# Tuning a minibinder against an alpha-ribazole phosphatase

The target is an alpha-ribazole phosphatase, or probable phosphoglycerate mutase, from Gammaproteobacteria, and the binder has 88 residues. All structures and binding effects here come from computer prediction, not laboratory tests.

Target: MDRQDAETTLDLIRHGEPEGGTRLRGWRDDPLSARGWEQMWGTVGEANSWDVIVTSPLSRCAAFAAALGERHGLPVEIEPRLREVGFGDWEGRIPGELYDEDPDGVMGFWTDPVGHPAPGGEPIEAFGERVQAAWSELLERHGERHLLLVTHGGVIRVLLGGVLGAPLSHLFRLEVPYAGLSRVRVSGGLPRVVFHGGRP

Starting binder: MSRRRFEELFRKLLRKAWKRAQKLRAEGSPPSLDEALEKVLESLERGENLEEAIAAAFANATDADDWFYLVYNIKRRFRRKGVEFLKR

Modelled complex:
């Protein structure tokens, strides 16, 4: 069978609400809250259609990926390039506090993260590049499978934005709720968003 | 009003709303983000209860993205309609 006839399905799920309230986290490794666990199980339900789980190494993703993998006997791979964008000096900070200090800077990031980077943070282009590299490698390695990627809002935005041809400056124009699920199908190298905000 | 003065007044309003939000206790399912924003915009139109409406919205914005979305939309509408409200 020609590889161009291959069909790969990728489900993208954002982690649930982390412990510790409303914060910008990036690489800060807060665990899932009790509510976050409920959100994740509520979204996946009893679905068991995946062949492999690929997870961000951050515990708010990896803990759920491990639990789901154990439940269904699925292999779990850790992919460091699927971790959230690095927020640098903003990691752990409450949005209201950041706004009070520098409203133009923090709102600028949310409206145009290319032009208004977080101080000391990961440049958005570098973030996009590592996420896309992981995506391409996963497609190459896991052709004709149904993958579940357990990851972050920024990563899902990069991936879906890439399918749609959106510039990275528009990253936050896509709403990605906690435990939100999206599906991309890649047929013959052509990606298509099947749904955003669906169920498995 | 100058942009600097507007920003000072808006930040003061948000601080008050956030402090009030910390004292709120949800008794049922909280409203959706869109419902909360609609109530803030209605309050802005009437010129009443704005701090309380914003506080309720913040109590439901556990995601930082939702917080920014709320602030963005409130500030845009507030720039035209809310200036008179802040002077009170």
């Amino acid at each position: 069978m020609d590889r161009q006839d291959a069909e790969t399905t990728l489900d993208l799920i954002r982690h649930g609400e982390p412990e510790g309230g409303t914060r910008l986290r990036g690489w800060r490794d807060d665990p899932l809250s009790a509510r976050g666990w409920e959100q994740m199980w509520g979204t996946v339900g009893e679905a068991n259609s995946w062949d492999v789980i690929v997870t961000s190494p951050l515990s708010r993703c990896a803990a759920f990926a491990a639990a789901l993998g154990e439940r269904h006997g699925l292999p779990v791979e850790i992919e460091p390039r699927l971790r959230e964008v690095g927020f640098g000096d903003w990691e752990g900070r409450i949005p209201g506090e950041l706004y009070d200090e520098d409203p133009d800077g923090v709102m600028g990031f949310w409206t145009d993260p290319v032009g208004h980077p977080a101080p000391g943070g990961e440049p958005i282009e570098a973030f996009g590049e590592r996420v896309q590299a992981a995506w391409s490698e996963l497609l190459e390695r896991h052709g004709e499978r149904h993958l579940l990627l357990v990851t972050h809002g920024g990563v899902i935005r990069v991936l879906l934005g890439g399918v749609l041809g959106a510039p990275l400056s528009h990253l936050f124009r896509l709403e990605v709720p906690y435990a939100g699920l999206s599906r991309v199908r890649v047929s013959g190298g052509l990606p298509r968003v099947v749904f955003h905000g669906g169920r498995p | 009003m100058s942009r600097r003065r507007f920003e000072e007044l808006f930040r003061k309003l948000l601080r008050k709303a956030w402090k009030r939000a910390q004292k709120l206790r949800a008794e049922g399912s909280p409203p959706s983000l869109d419902e909360a924003l609609e109530k803030v915009l209605e309050s802005l139109e009437r010129g009443e209860n704005l701090e309380e409406a914003i506080a309720a919205a913040f109590a439901n914005a556990t995601d930082a993205d939702d917080w920014f979305y709320l602030v963005y939309n409130i500030k845009r509408r507030f720039r035209r309609k809310g200036v008179e409200f802040l002077k009170r």

The binder's helix 1 rests against target Y99, D100 and P103. Its helix 4 lays aromatic side chains across target L24, P95, V106, M107 and W110. The loop before helix 4 hydrogen-bonds to target T22 and Y178, while binder D63 and D65 form salt bridges with target R14 and R157. Each mutant is built on the current lead and compared with it.

## 1. L14M and R79G

If L14M and R79G are applied, predicted binding goes up, and this mutant becomes the current lead. In helix 1, methionine packs against target Y99 as leucine did. Loop position 79 has no lasting target contact either way, so the contacts leave the gain unexplained.

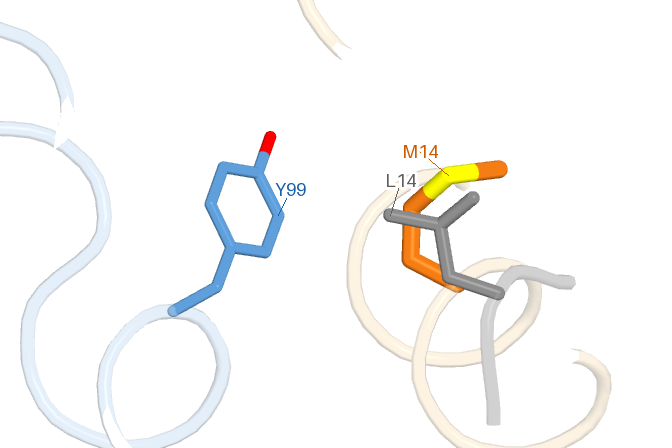
L14M beside target Y99, with the old side chain gray, the new one orange and target residues blue. The close-ups each come from a single predicted structure, whose polar contacts are dashed; the text follows the consensus of the predictions, so the two can differ.

## 2. F10M and R15M

F10M with R15M is predicted to strongly disfavor complex formation. In helix 1, F10 packs against target Y99, which methionine only grazes. M15 still touches target D100 and reaches G96, but cannot form arginine's salt bridge. Either loss could contribute.

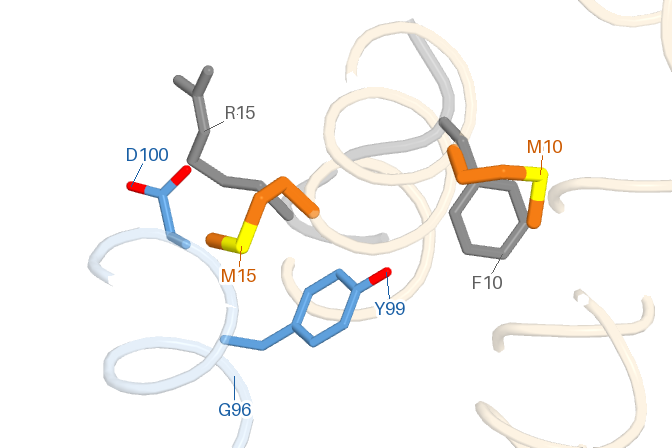
R15M and F10M with target G96, Y99 and D100.

## 3. R11E and F68W

The R11E and F68W variant is expected to bind much worse. Glutamate gives up R11's salt bridge and backbone hydrogen bond to target D100, and puts negative charge near target D104. In helix 4, the bulkier W68 keeps target M107 and W110 but loses L24, P95 and V106.

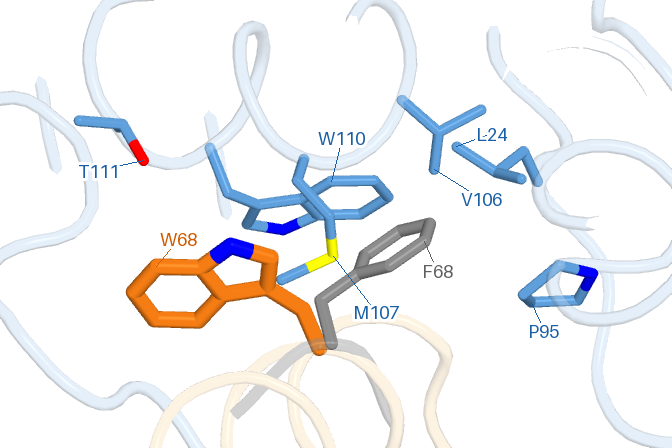
F68W with target L24, P95, V106, M107, W110 and T111.

## 4. R15H, W18M and F68W

If R15H, W18M and F68W are made, the binder is predicted to bind worse. H15 trades the salt bridge to target D100 for a hydrogen bond. M18 keeps target G96 but drops I94 and E97. W68 again misses target L24, P95 and V106, suggesting that its larger ring fits poorly.

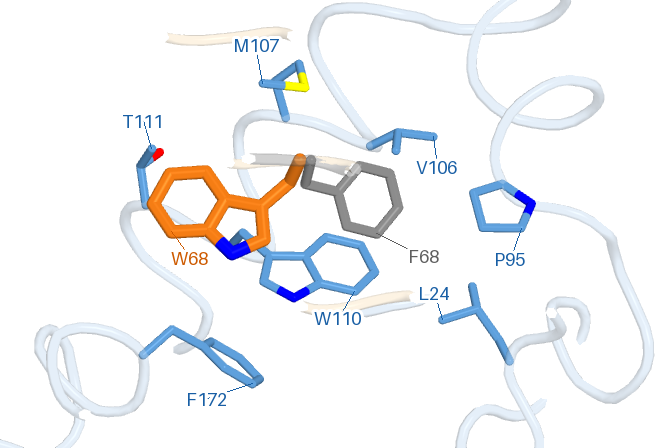
F68W with target L24, P95, V106, M107, W110, T111 and F172.

## 5. L33P, A64N and Y69F

With L33P, A64N and Y69F, modelled binding stays about flat, and the lead stands. Position 33, in helix 2, had little contact to lose. N64 leaves target L24, hydrogen-bonds to the R23 backbone and packs against P95 and W110. That may offset binder F69 leaving target W110 and binder F68 leaving target L24 and P95.

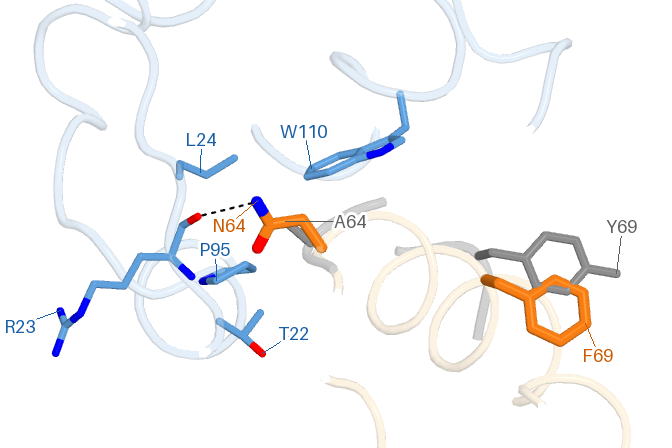
A64N and Y69F with target T22, R23, L24, P95 and W110.

## 6. L33Y and F68Y

L33Y with F68Y likely disfavors complex formation in the model. Y33 makes no lasting contact. Y68 hydrogen-bonds to target T111 but loses L24, P95 and V106, while binder Y69 and Y72 come off target W110. The new polar contact seems a poor trade for that hydrophobic packing.

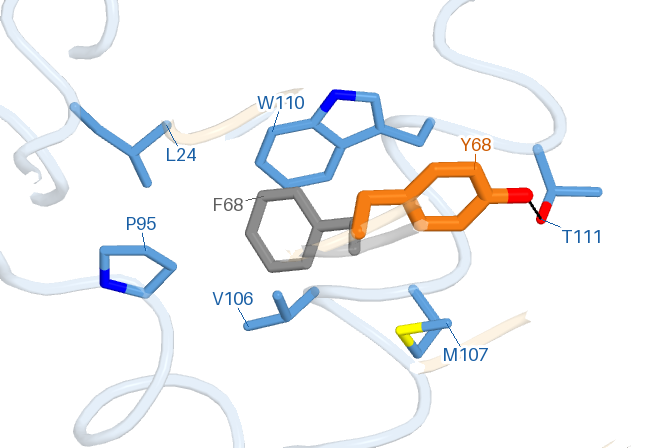
F68Y with target L24, P95, V106, M107, W110 and T111.

## 7. A64L and D65E

The A64L and D65E variant is predicted to bind worse. Early in helix 4, E65 keeps the salt bridge to target R157 and swaps F172 packing for a hydrogen bond to the V176 backbone. L64 touches target L24 and P95, both of which binder F68 loses, so leucine may be crowding the ring out.

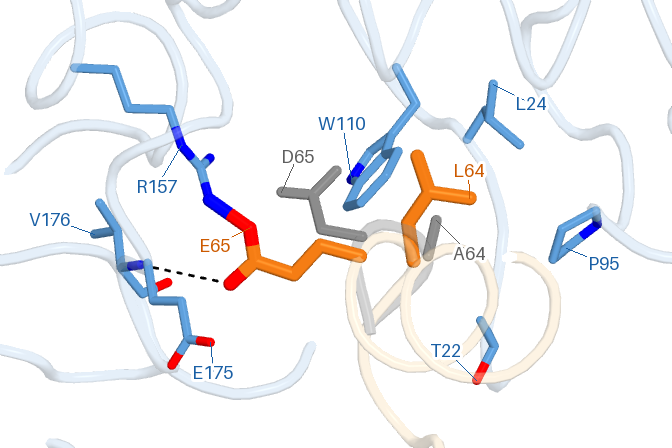
D65E and A64L with target T22, L24, P95, W110, R157, E175 and V176.

## 8. F10T and A64M

If F10T and A64M are made, predicted binding is much worse. Threonine appears too short to reach target Y99, and binder R11 loses its salt bridge to target D100. M64 keeps target L24 and extends to F87, but binder F68 comes away from L24.

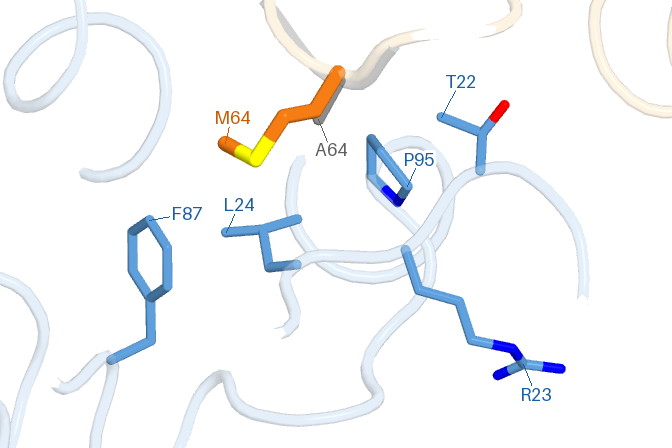
A64M with target T22, R23, L24, F87 and P95.

## 9. P30E and F68L

Applying P30E and F68L sends computed binding down. Loop residue P30 only brushes target R35, and glutamate finds no lasting partner. L68 keeps target V106 and W110 but loses L24, P95 and M107. Hydrophobicity alone seems insufficient without phenylalanine's broad ring.

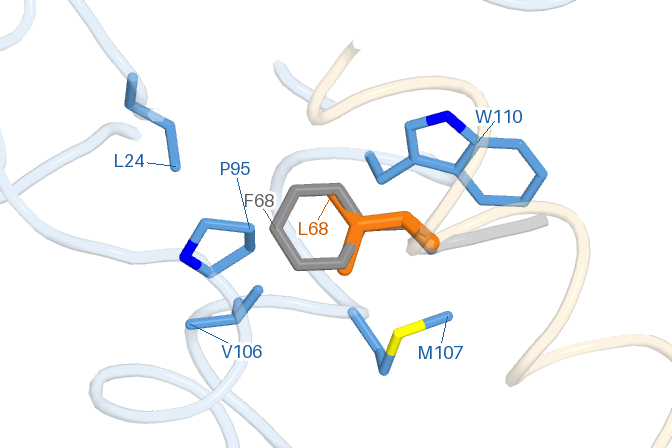
F68L with target L24, P95, V106, M107 and W110.

## 10. A61E and Y69N

A61E with Y69N is expected to strongly disfavor complex formation. Loop position 61 keeps its backbone hydrogen bond to target T22, while N69 only skims target W110, where tyrosine packed. Helix 1 also loses packing against target Y99 and D100. Which substitution matters more is unclear.

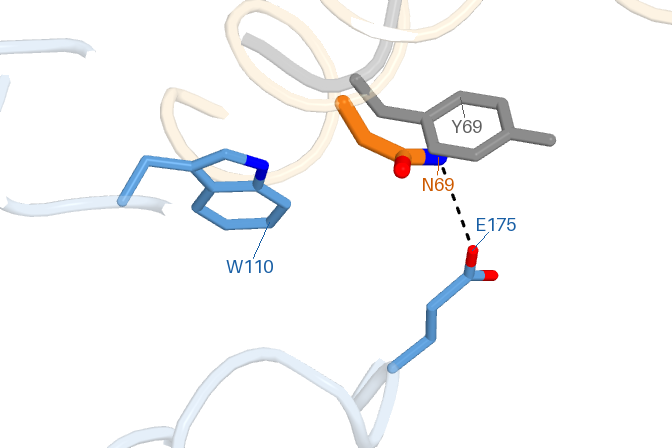
Y69N with target W110 and E175.

## 11. W18S, R25K and D65M

The W18S, R25K and D65M variant is predicted to bind better and becomes the current lead. S18 gives up most of tryptophan's packing on target I94, G96 and E97, and position 25 stays off the interface. M65 loses the salt bridge to target R157, keeps F172 and gains a backbone hydrogen bond to W110. An uncharged side chain may suit these aromatic neighbors, though no mutant tests it alone.

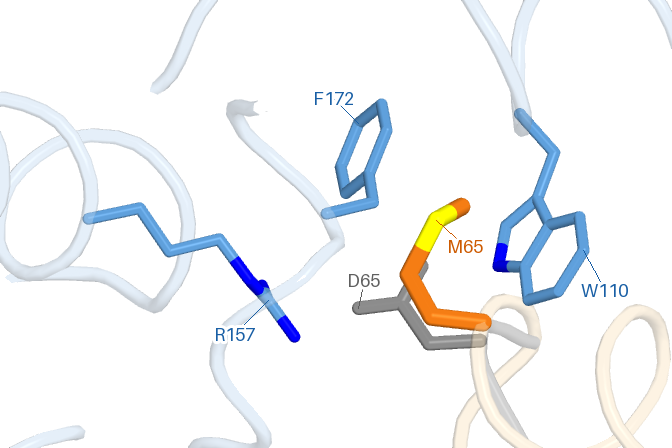
D65M with target W110, R157 and F172.

## 12. M14H, A61R and K75R

If M14H, A61R and K75R are made, the binder is expected to bind much worse. H14 moves from target Y99 to G96, while R75 packs and hydrogen-bonds against Y99, which lysine only brushed. R61 keeps the backbone bond to target T22. The whole binder shifts, and its R11 and R15 lose packing on target D100.

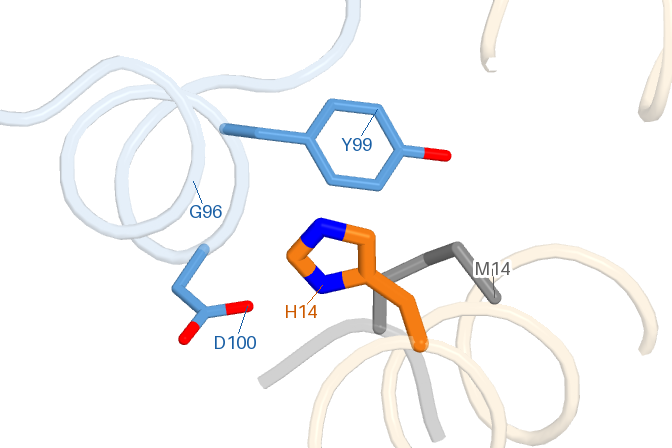
M14H with target G96, Y99 and D100.

## 13. R11K and F68V

With R11K and F68V, predicted binding drops sharply. Lysine preserves arginine's contacts with target Y99, D100 and P103. The small V68 loses target P95 and V106, and binder Y69 and Y72 leave target W110. That points toward valine, without clearing lysine.

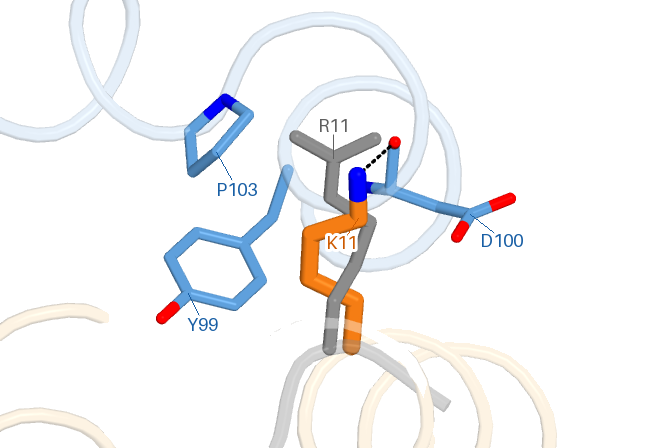
R11K with target Y99, D100 and P103.

## 14. E27Q, P30G and W67F

E27Q, P30G and W67F together leave predicted complex formation about unchanged, so the lead stays. The loop substitutions remove a backbone hydrogen bond and a glancing contact with target R35. In helix 4, F67 loses target Y99 but keeps P95 and G96, so a smaller ring seems tolerable.

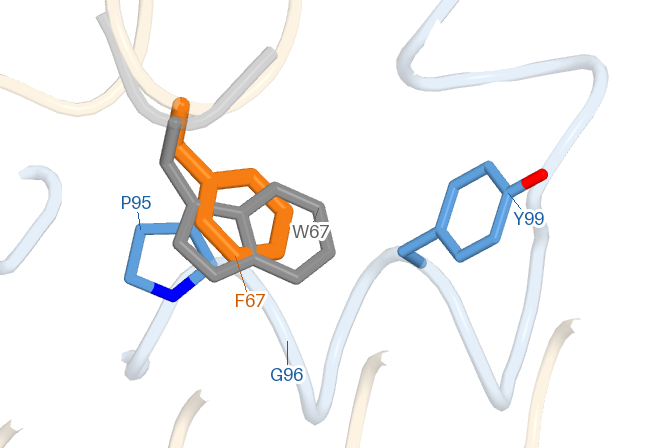
W67F with target P95, G96 and Y99.

## 15. F10Y and Y69I

The F10Y and Y69I variant binds worse, according to the prediction. Y10 still packs against target Y99, and I69 keeps target W110 while adding E175. Binder A64 loses target P95, but these modest changes do not clearly explain the decline.

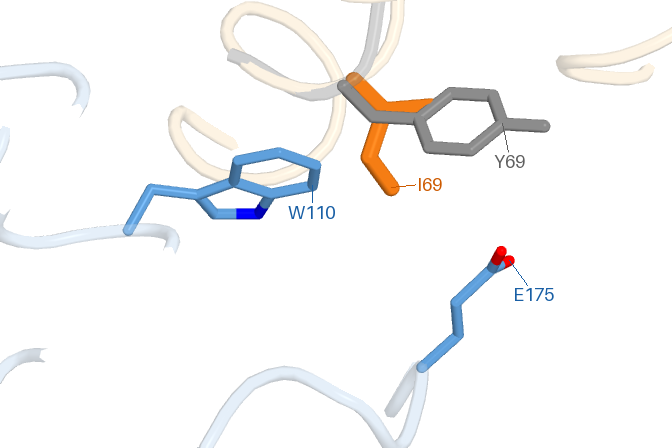
Y69I with target W110 and E175.

## 16. R15L and Y69N

If R15L and Y69N are made, the binder is predicted to bind about equally well, and the lead stays. L15 packs against target E97 and D100 without a salt bridge, but binder K12 forms one with D100, perhaps compensating. N69 packs against target W110 this time, so Y69N need not be costly in every setting.

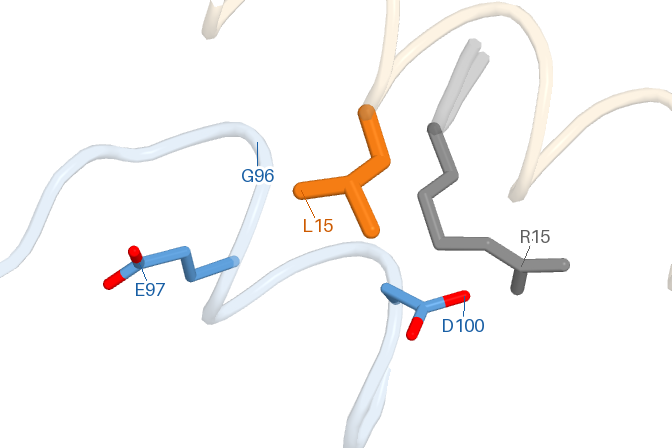
R15L with target G96, E97 and D100.

## The final design

The best design is mutant 11, carrying L14M, W18S, R25K, D65M and R79G. It is predicted to bind far better than the start, with a confidently modelled interface.

Final binder: MSRRRFEELFRKLMRKASKRAQKLKAEGSPPSLDEALEKVLESLERGENLEEAIAAAFANATDAMDWFYLVYNIKRRFGRKGVEFLKR

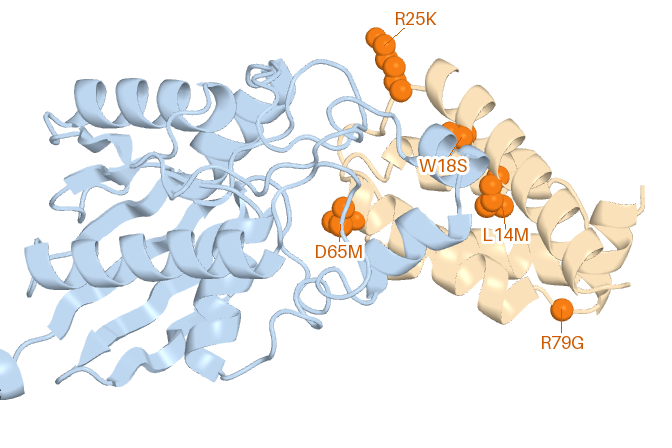
The final complex, with the target pale blue, the binder pale orange and side chains that differ from the start as orange spheres.

## What this target wants

Substitutions always came in groups, so single-position preferences are inferences. The predictions most consistently favor phenylalanine at binder position 68, against target P95, V106, M107 and W110. Every mutant with tryptophan, tyrosine, leucine or valine there fares worse.

Around target Y99 and D100, they favor binder F10 and M14 for packing, with R11 and R15 supplying positive charge. Position 15 can apparently be leucine when binder K12 takes over the salt bridge.

In helix 4, they favor a compact residue at 64, methionine at 65 beside target F172, and an aromatic ring at 67. Binder Y69 and Y72 cover target W110, though 69 tolerates some change. The preceding loop keeps its backbone bonds to target T22 and Y178, and binder D63 pairs with target R14.

The predictions argue against replacing F10 or F68, putting long hydrophobic side chains at 64, or placing charged residues at 61 or glutamate at 11.